# Shaping a helical minibinder against the endodeoxyribonuclease RusA

Target, RusA from Cereibacter: MTVAFPCRIELPWPPKELSPNARPHRMVLAKRKREYRADCAWLAKAACGKLNAQRAELRFTFRPPDRKGRDKDNMIASIKAGIDGLADALGVDDRRFEMDFEIGEPVKNGAVIVEVTPA

Starting binder, 75 residues: EDELRRYMESLAESFADYYLRTGGSPEDVLFAMAAVFRRRLRLNGDDTNDAIFDYYYARMQYRFREYVRRLRRQR

Predicted starting complex, target first:
């Protein structure tokens, strides 16, 4: 069983508490970060597995849950814990990620699509 | 509904591929799959609805097992 690249990971839309505009209780925030990190790590493990590479190219497509205007920088900040989970699973330090971010068409409940290529 | 079904199917196939690649404990893989899926239900507002979870999880487990059997036969 081998993985073809780019491998595609479908991440859940980040919970609202991870938005930089949110003001959750400190313990709730910590829990949501741990959960999102763990889920993103598992999804990356399942889709891509550990990379045999020192660097990786990641292409993120945000598919928001509605057509409301959203700040791209806020969406990127909201998935920071998820990016940490990707690094955990792929076995590549996130400082070695070359990341590109775009906004795609909305989808019910949202999604963040990540296409991963070893570099 | 359609999106949740598609997600369930995709998750089952992805975790089945992982299981086949690693040869790990099926119990650990299924547990991780369940946790990911239940937290996904939270985004739908359904995370505390055990009937919805049980309905989809049963189908997800079945698809997991059938996908594993199919890939083993293709060898």
């Amino acid at each position: 069983m081998t993985v073809a690249f780019p491998c595609r990971i479908e991440l859940p839309w980040p919970p609202k508490e991870l938005s930089p505009n949110a003001r959750p209780h400190r313990m709730v925030l910590a829990k949501r970060k741990r959960e999102y990190r763990a889920d993103c790590a598992w999804l990356a493990k399942a889709a891509c597995g550990k990379l045999n590479a020192q660097r990786a190219e990641l292409r993120f497509t945000f598919r928001p849950p509605d057509r409301k205007g959203r700040d791209k920088d806020n969406m990127i900040a909201s998935i920071k814990a998820g990016i940490d989970g990707l690094a955990d699973a792929l076995g590549v330090d996130d400082r070695r990620f070359e990341m590109d971010f775009e906004i795609g068409e909305p989808v019910k409940n949202g999604a963040v699509i990540v296409e991963v290529t070893p570099a | 509904e359609d999106e949740l079904r598609r997600y369930m199917e995709s998750l089952a196939e992805s975790f089945a591929d992982y299981y086949l690649r690693t040869g790990g404990s099926p119990e650990d893989v299924l547990f991780a799959m369940a946790a990911v899926f239940r937290r996904r239900l939270r985004l739908n507002g359904d995370d505390t609805n055990d009937a919805i979870f049980d309905y989809y999880y049963a189908r997800m487990q079945y698809r997991f097992r059938e996908y594993v059997r199919r890939l083993r036969r293709q060898r």

The site centered on a helical stretch of the target, charged at one end (Arg32, Glu35, Asp39) and largely nonpolar further along (Trp42, Leu43, Ala46, Ala47). Around it lay the target's N-terminus, Glu10 on a strand, and a loop carrying Lys108 and Asn109. The binder met this surface mainly with its first two helices.

All structures were generated by a model, and effects on binding were predicted by scoring them, not measured. Each step was compared with the baseline, the best design up to that point.

## 1. L11K

L11K, in binder helix 1, was computed to be strongly unfavorable. Leu11 had only grazed target Leu43, yet with lysine the binder could not be placed reliably. So slight a contact hardly explains the result, though a charge may have been costly in these nonpolar surroundings. Leucine stayed.

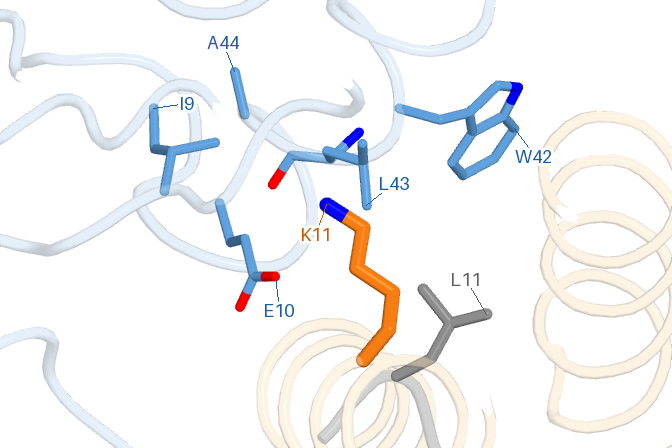
L11K laid onto the earlier pose near target Trp42 and Leu43, with the old side chain gray, the new one orange and target residues blue. In every panel, a dashed line is a polar contact in that particular model; some don't hold up in repeat predictions, and the text doesn't count them.

## 2. R21Y

With R21Y, the modelled interface deteriorated sharply. From helix 1, Arg21 had rested against target Met1 and Val3 and hydrogen-bonded to the backbone of target Lys45 and Ala46. The variant had no convincing pose and was dropped, plausibly because tyrosine cannot reproduce arginine's flexible reach and multiple donors.

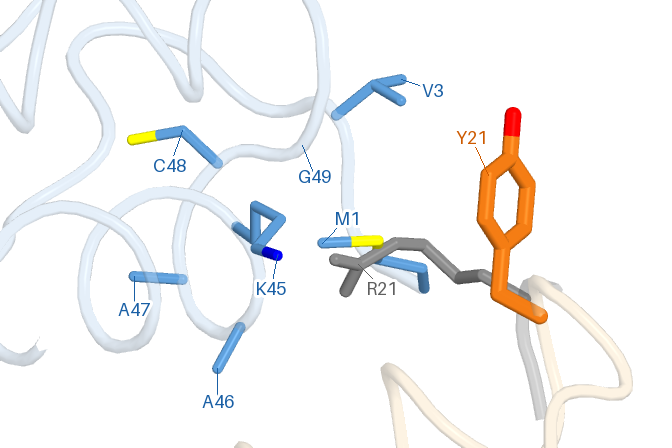
R21Y beside target Met1, Val3, Lys45 and Ala46.

## 3. S14T

S14T, also in helix 1, was far superior by the score. Ser14 had hydrogen-bonded to the backbone of target Ala46, whereas Thr14 nestled against Ala46 and Ala47. Binder Glu3 also picked up a contact with target Val107. Threonine's extra methyl group probably suited the small nonpolar alanine patch. This became the baseline.

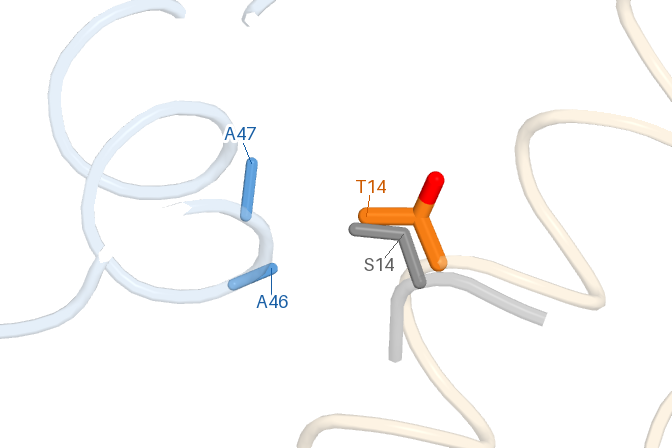
S14T beside target Ala46 and Ala47.

## 4. R39E

The charge reversal R39E, in helix 2, was expected to hurt badly. Arg39 had lain against target Glu35 and Asp39, forming a salt bridge with the latter. Glutamate left no dependable pose, most likely through repulsion from those two acids, and was discarded.

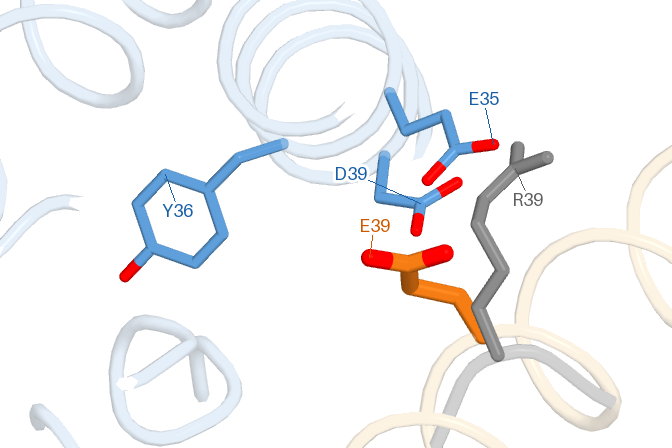
R39E laid onto the earlier pose, with target Glu35, Tyr36 and Asp39.

## 5. A35P

The modelled interface improved with A35P. Ala35, in helix 2, had made no lasting target contact. Pro35 merely brushed target Asp39, while binder Glu3 lost its contact with target Val107. These changes do not explain the gain, and proline usually strains a helix, but the replacement was carried forward.

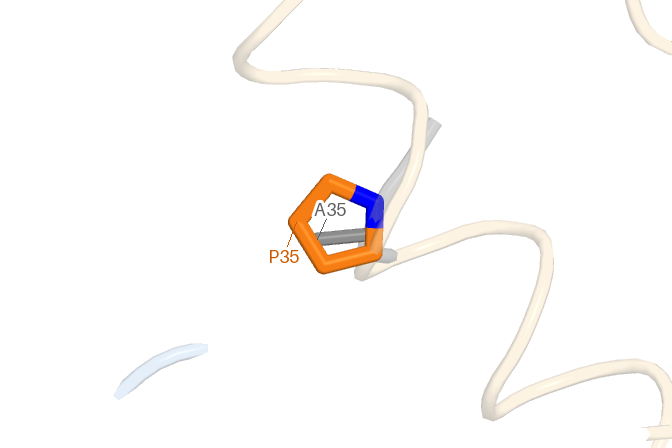
A35P, with no target residue close enough to be drawn.

## 6. E1W

E1W, at the binder's N-terminus, was far inferior by the score. Glu1 had leaned on target Lys108 and formed a salt bridge with it. Tryptophan cannot supply that charge pairing, which may be why the binder's placement became uncertain. The baseline stood.

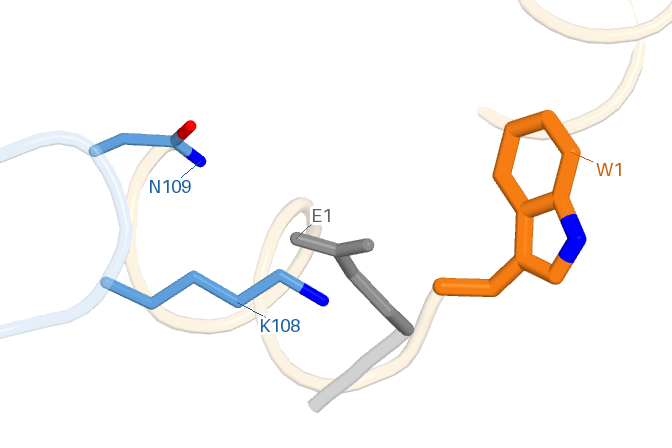
E1W laid onto the earlier pose, with target Lys108 and Asn109.

## 7. V36A

V36A was computed to be highly unfavorable. Val36, in helix 2, had sat against target Asp39 and Leu43, and with alanine no trustworthy pose emerged. A lone methyl group was probably too small to fill the space between the helices, so valine remained.

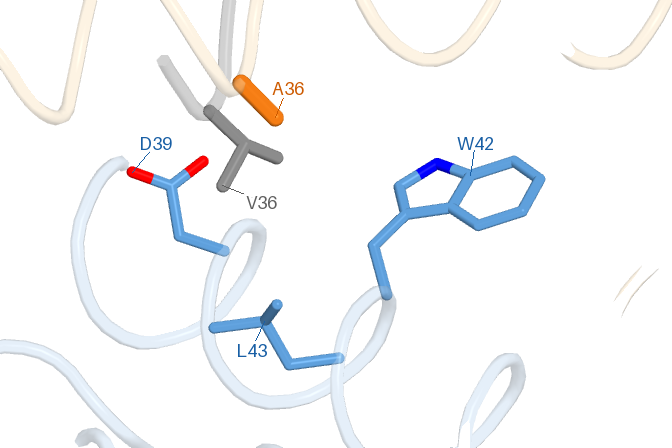
V36A laid onto the earlier pose, with target Asp39, Trp42 and Leu43.

## 8. E3K/R42T

Together, E3K/R42T were expected to hurt substantially. Binder Glu3 had touched target Lys108 while lying near the like-charged target Glu10. Binder Arg42 had sat near target Arg32 but formed a salt bridge with target Glu35. The pair gave no reliable pose and was dropped. Losing the bridge or putting lysine near Lys108 may have outweighed any relief of repulsion, but neither replacement was tested alone.

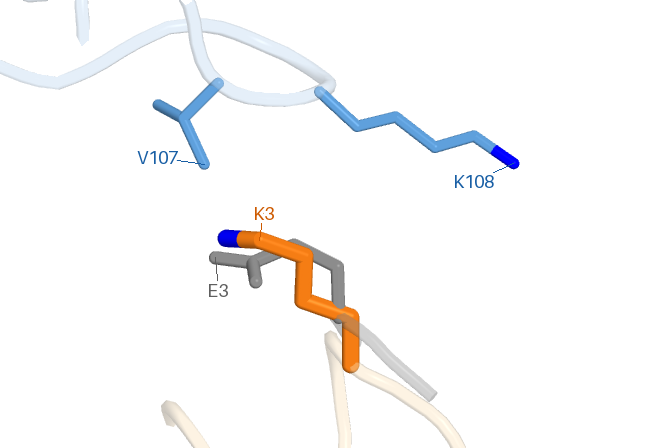
E3K laid onto the earlier pose, with target Val107 and Lys108.

## 9. Y18K

Y18K made the modelled interface deteriorate severely. Tyr18, in helix 1, had fitted against target Trp42, Lys45 and Ala46, and with lysine the binder found no well-defined position. Losing the broad ring and bringing a positive charge near Lys45 could both have contributed. Tyrosine was kept.

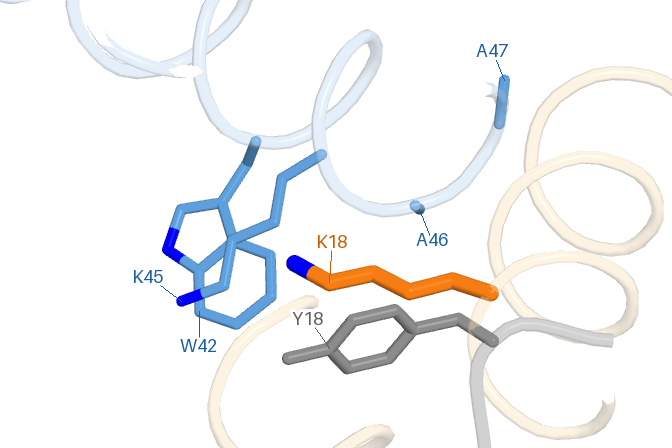
Y18K laid onto the earlier pose, with target Trp42, Lys45 and Ala46.

## 10. Y18F

Y18F was far inferior by the score and was not retained. The pose shifted, and Phe18 held no persistent contact in place of those with target Trp42, Lys45 and Ala46. Binder Tyr7 also left target Glu10, and binder Leu43 left target Asn109. Taken with the lysine result, this suggested that the position needed both ring and hydroxyl, although no specific hydrogen bond accounted for the hydroxyl's role.

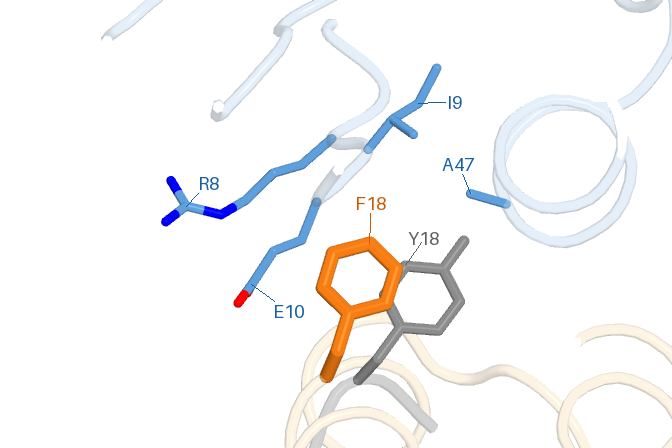
Y18F with the old binder laid onto the new pose, near target Arg8, Ile9, Glu10 and Ala47.

## 11. Y7W/V36P

The combination Y7W/V36P was computed to be very unfavorable. Binder Tyr7 had contacted target Glu10, and binder Val36 had contacted target Asp39 and Leu43. The variant could not be positioned with confidence and was set aside. A second proline directly after Pro35 may have distorted helix 2, but the bulkier tryptophan in helix 1 could also have been responsible.

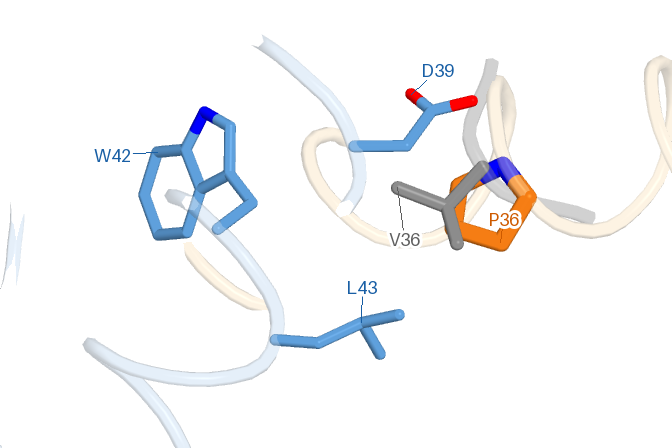
V36P laid onto the earlier pose, with target Asp39, Trp42 and Leu43.

## 12. E1D/V36I

E1D/V36I was expected to help, and both replacements entered the baseline. The shorter Asp1 kept the salt bridge to target Lys108 but no longer packed against it. Ile36 preserved the contacts with target Asp39 and Leu43 and also reached target Trp42. Fuller nonpolar packing is a reasonable explanation, although this step did not separate the two effects.

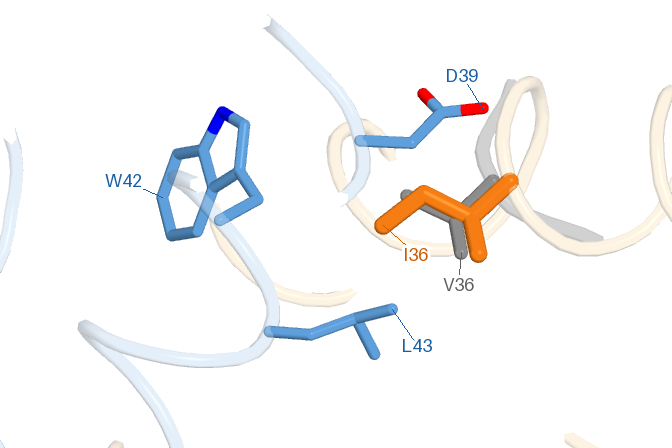
V36I beside target Asp39, Trp42 and Leu43.

## 13. E27D

E27D left the modelled interface essentially unchanged. Neither acid at this helix 2 position engaged the target consistently, so shortening the side chain presumably disturbed little. The baseline kept glutamate.

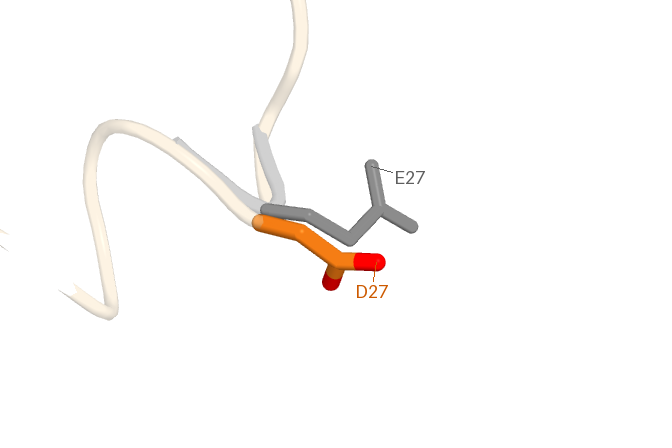
E27D, with no target residue near enough to show.

## 14. R75Q

R75Q was computed to be about neutral and was not adopted. At the binder's C-terminus, neither arginine nor glutamine made a sustained target contact, so the charge there seemed to matter little.

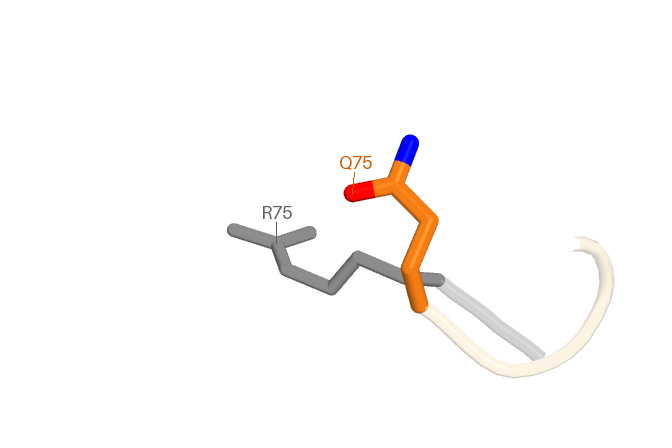
R75Q, with no target residue within drawing range.

## 15. F15L

With F15L, the modelled interface deteriorated greatly. Phe15, in helix 1, had pressed against target Trp42 and Ala46, which leucine only skimmed. Binder Met33 gained a contact with Trp42, but binder Ile36 lost target Leu43. The aromatic ring apparently covered this patch in a way the smaller side chain could not, and phenylalanine stayed.

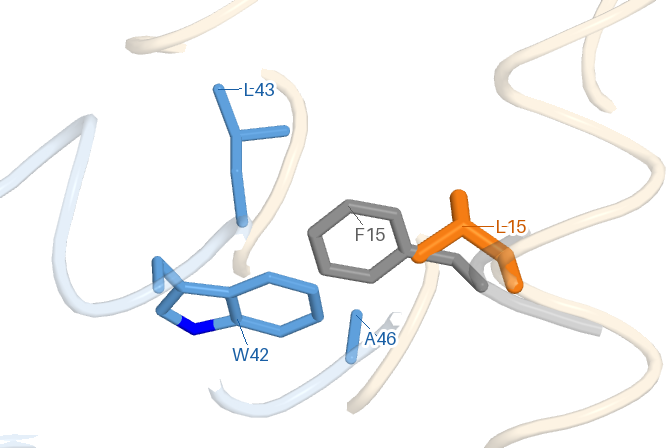
F15L beside target Trp42, Leu43 and Ala46.

## 16. R21E

R21E was inferior by the score. Glu21 still touched target Met1 but lost target Val3 and the hydrogen bonds to the backbone of target Lys45 and Ala46. A carboxylate cannot donate to backbone carbonyls, so this result, like the tyrosine one, pointed to arginine's long, donor-rich side chain. Arginine was retained.

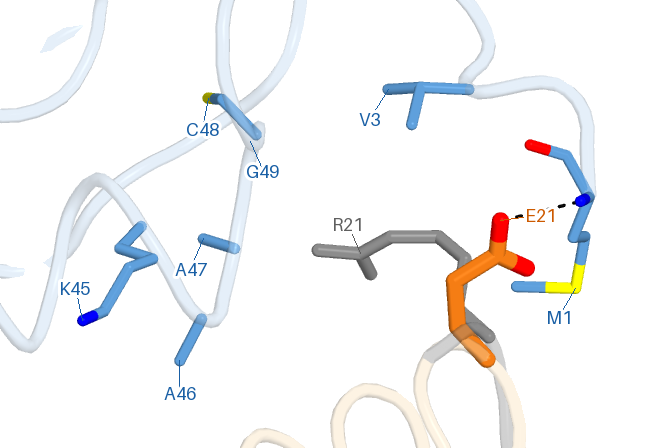
R21E beside target Met1, Val3, Lys45 and Ala46.

## 17. I36L

I36L was expected to hurt, and the baseline held. Leu36 maintained the contacts with target Asp39 and Leu43 but missed target Trp42. Because the two side chains are isomers, shape was the likely cause, with isoleucine's branch near the backbone fitting this spot better.

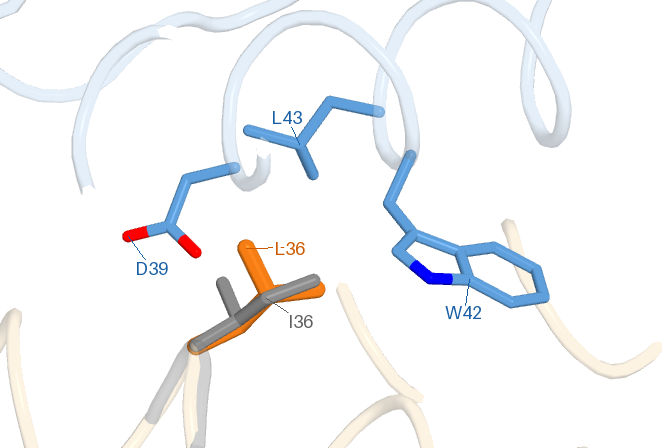
I36L beside target Asp39, Trp42 and Leu43.

## The resulting design and the target's preferences

The best design carried E1D/S14T/A35P/V36I. It was far superior to the start by the score, and its interface was predicted with confidence.

Final sequence: DDELRRYMESLAETFADYYLRTGGSPEDVLFAMAPIFRRRLRLNGDDTNDAIFDYYYARMQYRFREYVRRLRRQR

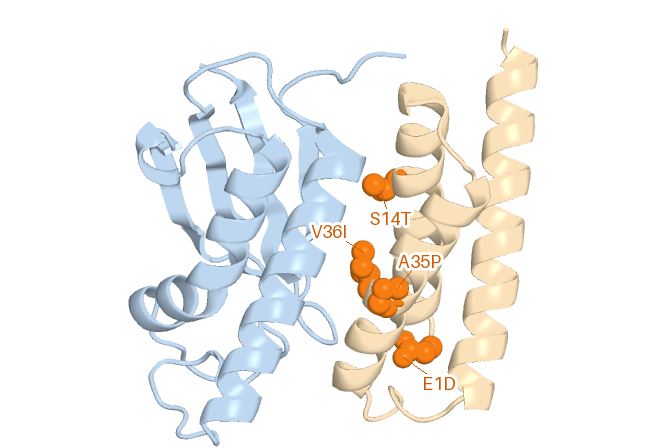
The whole final complex, with the target pale blue, the binder pale orange and the side chains that differ from the start as orange spheres.

The predictions favored close nonpolar coverage of target Trp42, Leu43, Ala46 and Ala47. On the binder, that meant threonine at 14, phenylalanine at 15, tyrosine with its hydroxyl at 18, and a β-branched residue at 36, isoleucine in the best design. Leu11 and Pro35 were also preferred, for reasons their contacts did not reveal.

Around this core, the predictions favored complementary polar groups: binder Arg21 for the target backbone at Lys45 and Ala46, binder Arg39 for target Glu35 and Asp39, and an acid at binder position 1 for target Lys108. They argued against lysine at binder positions 11 or 18, an acid at 21 or 39, aromatics at 1 or 21, and smaller side chains at 15 or 36. Even replacements as conservative as Y18F and I36L were computed to be unfavorable.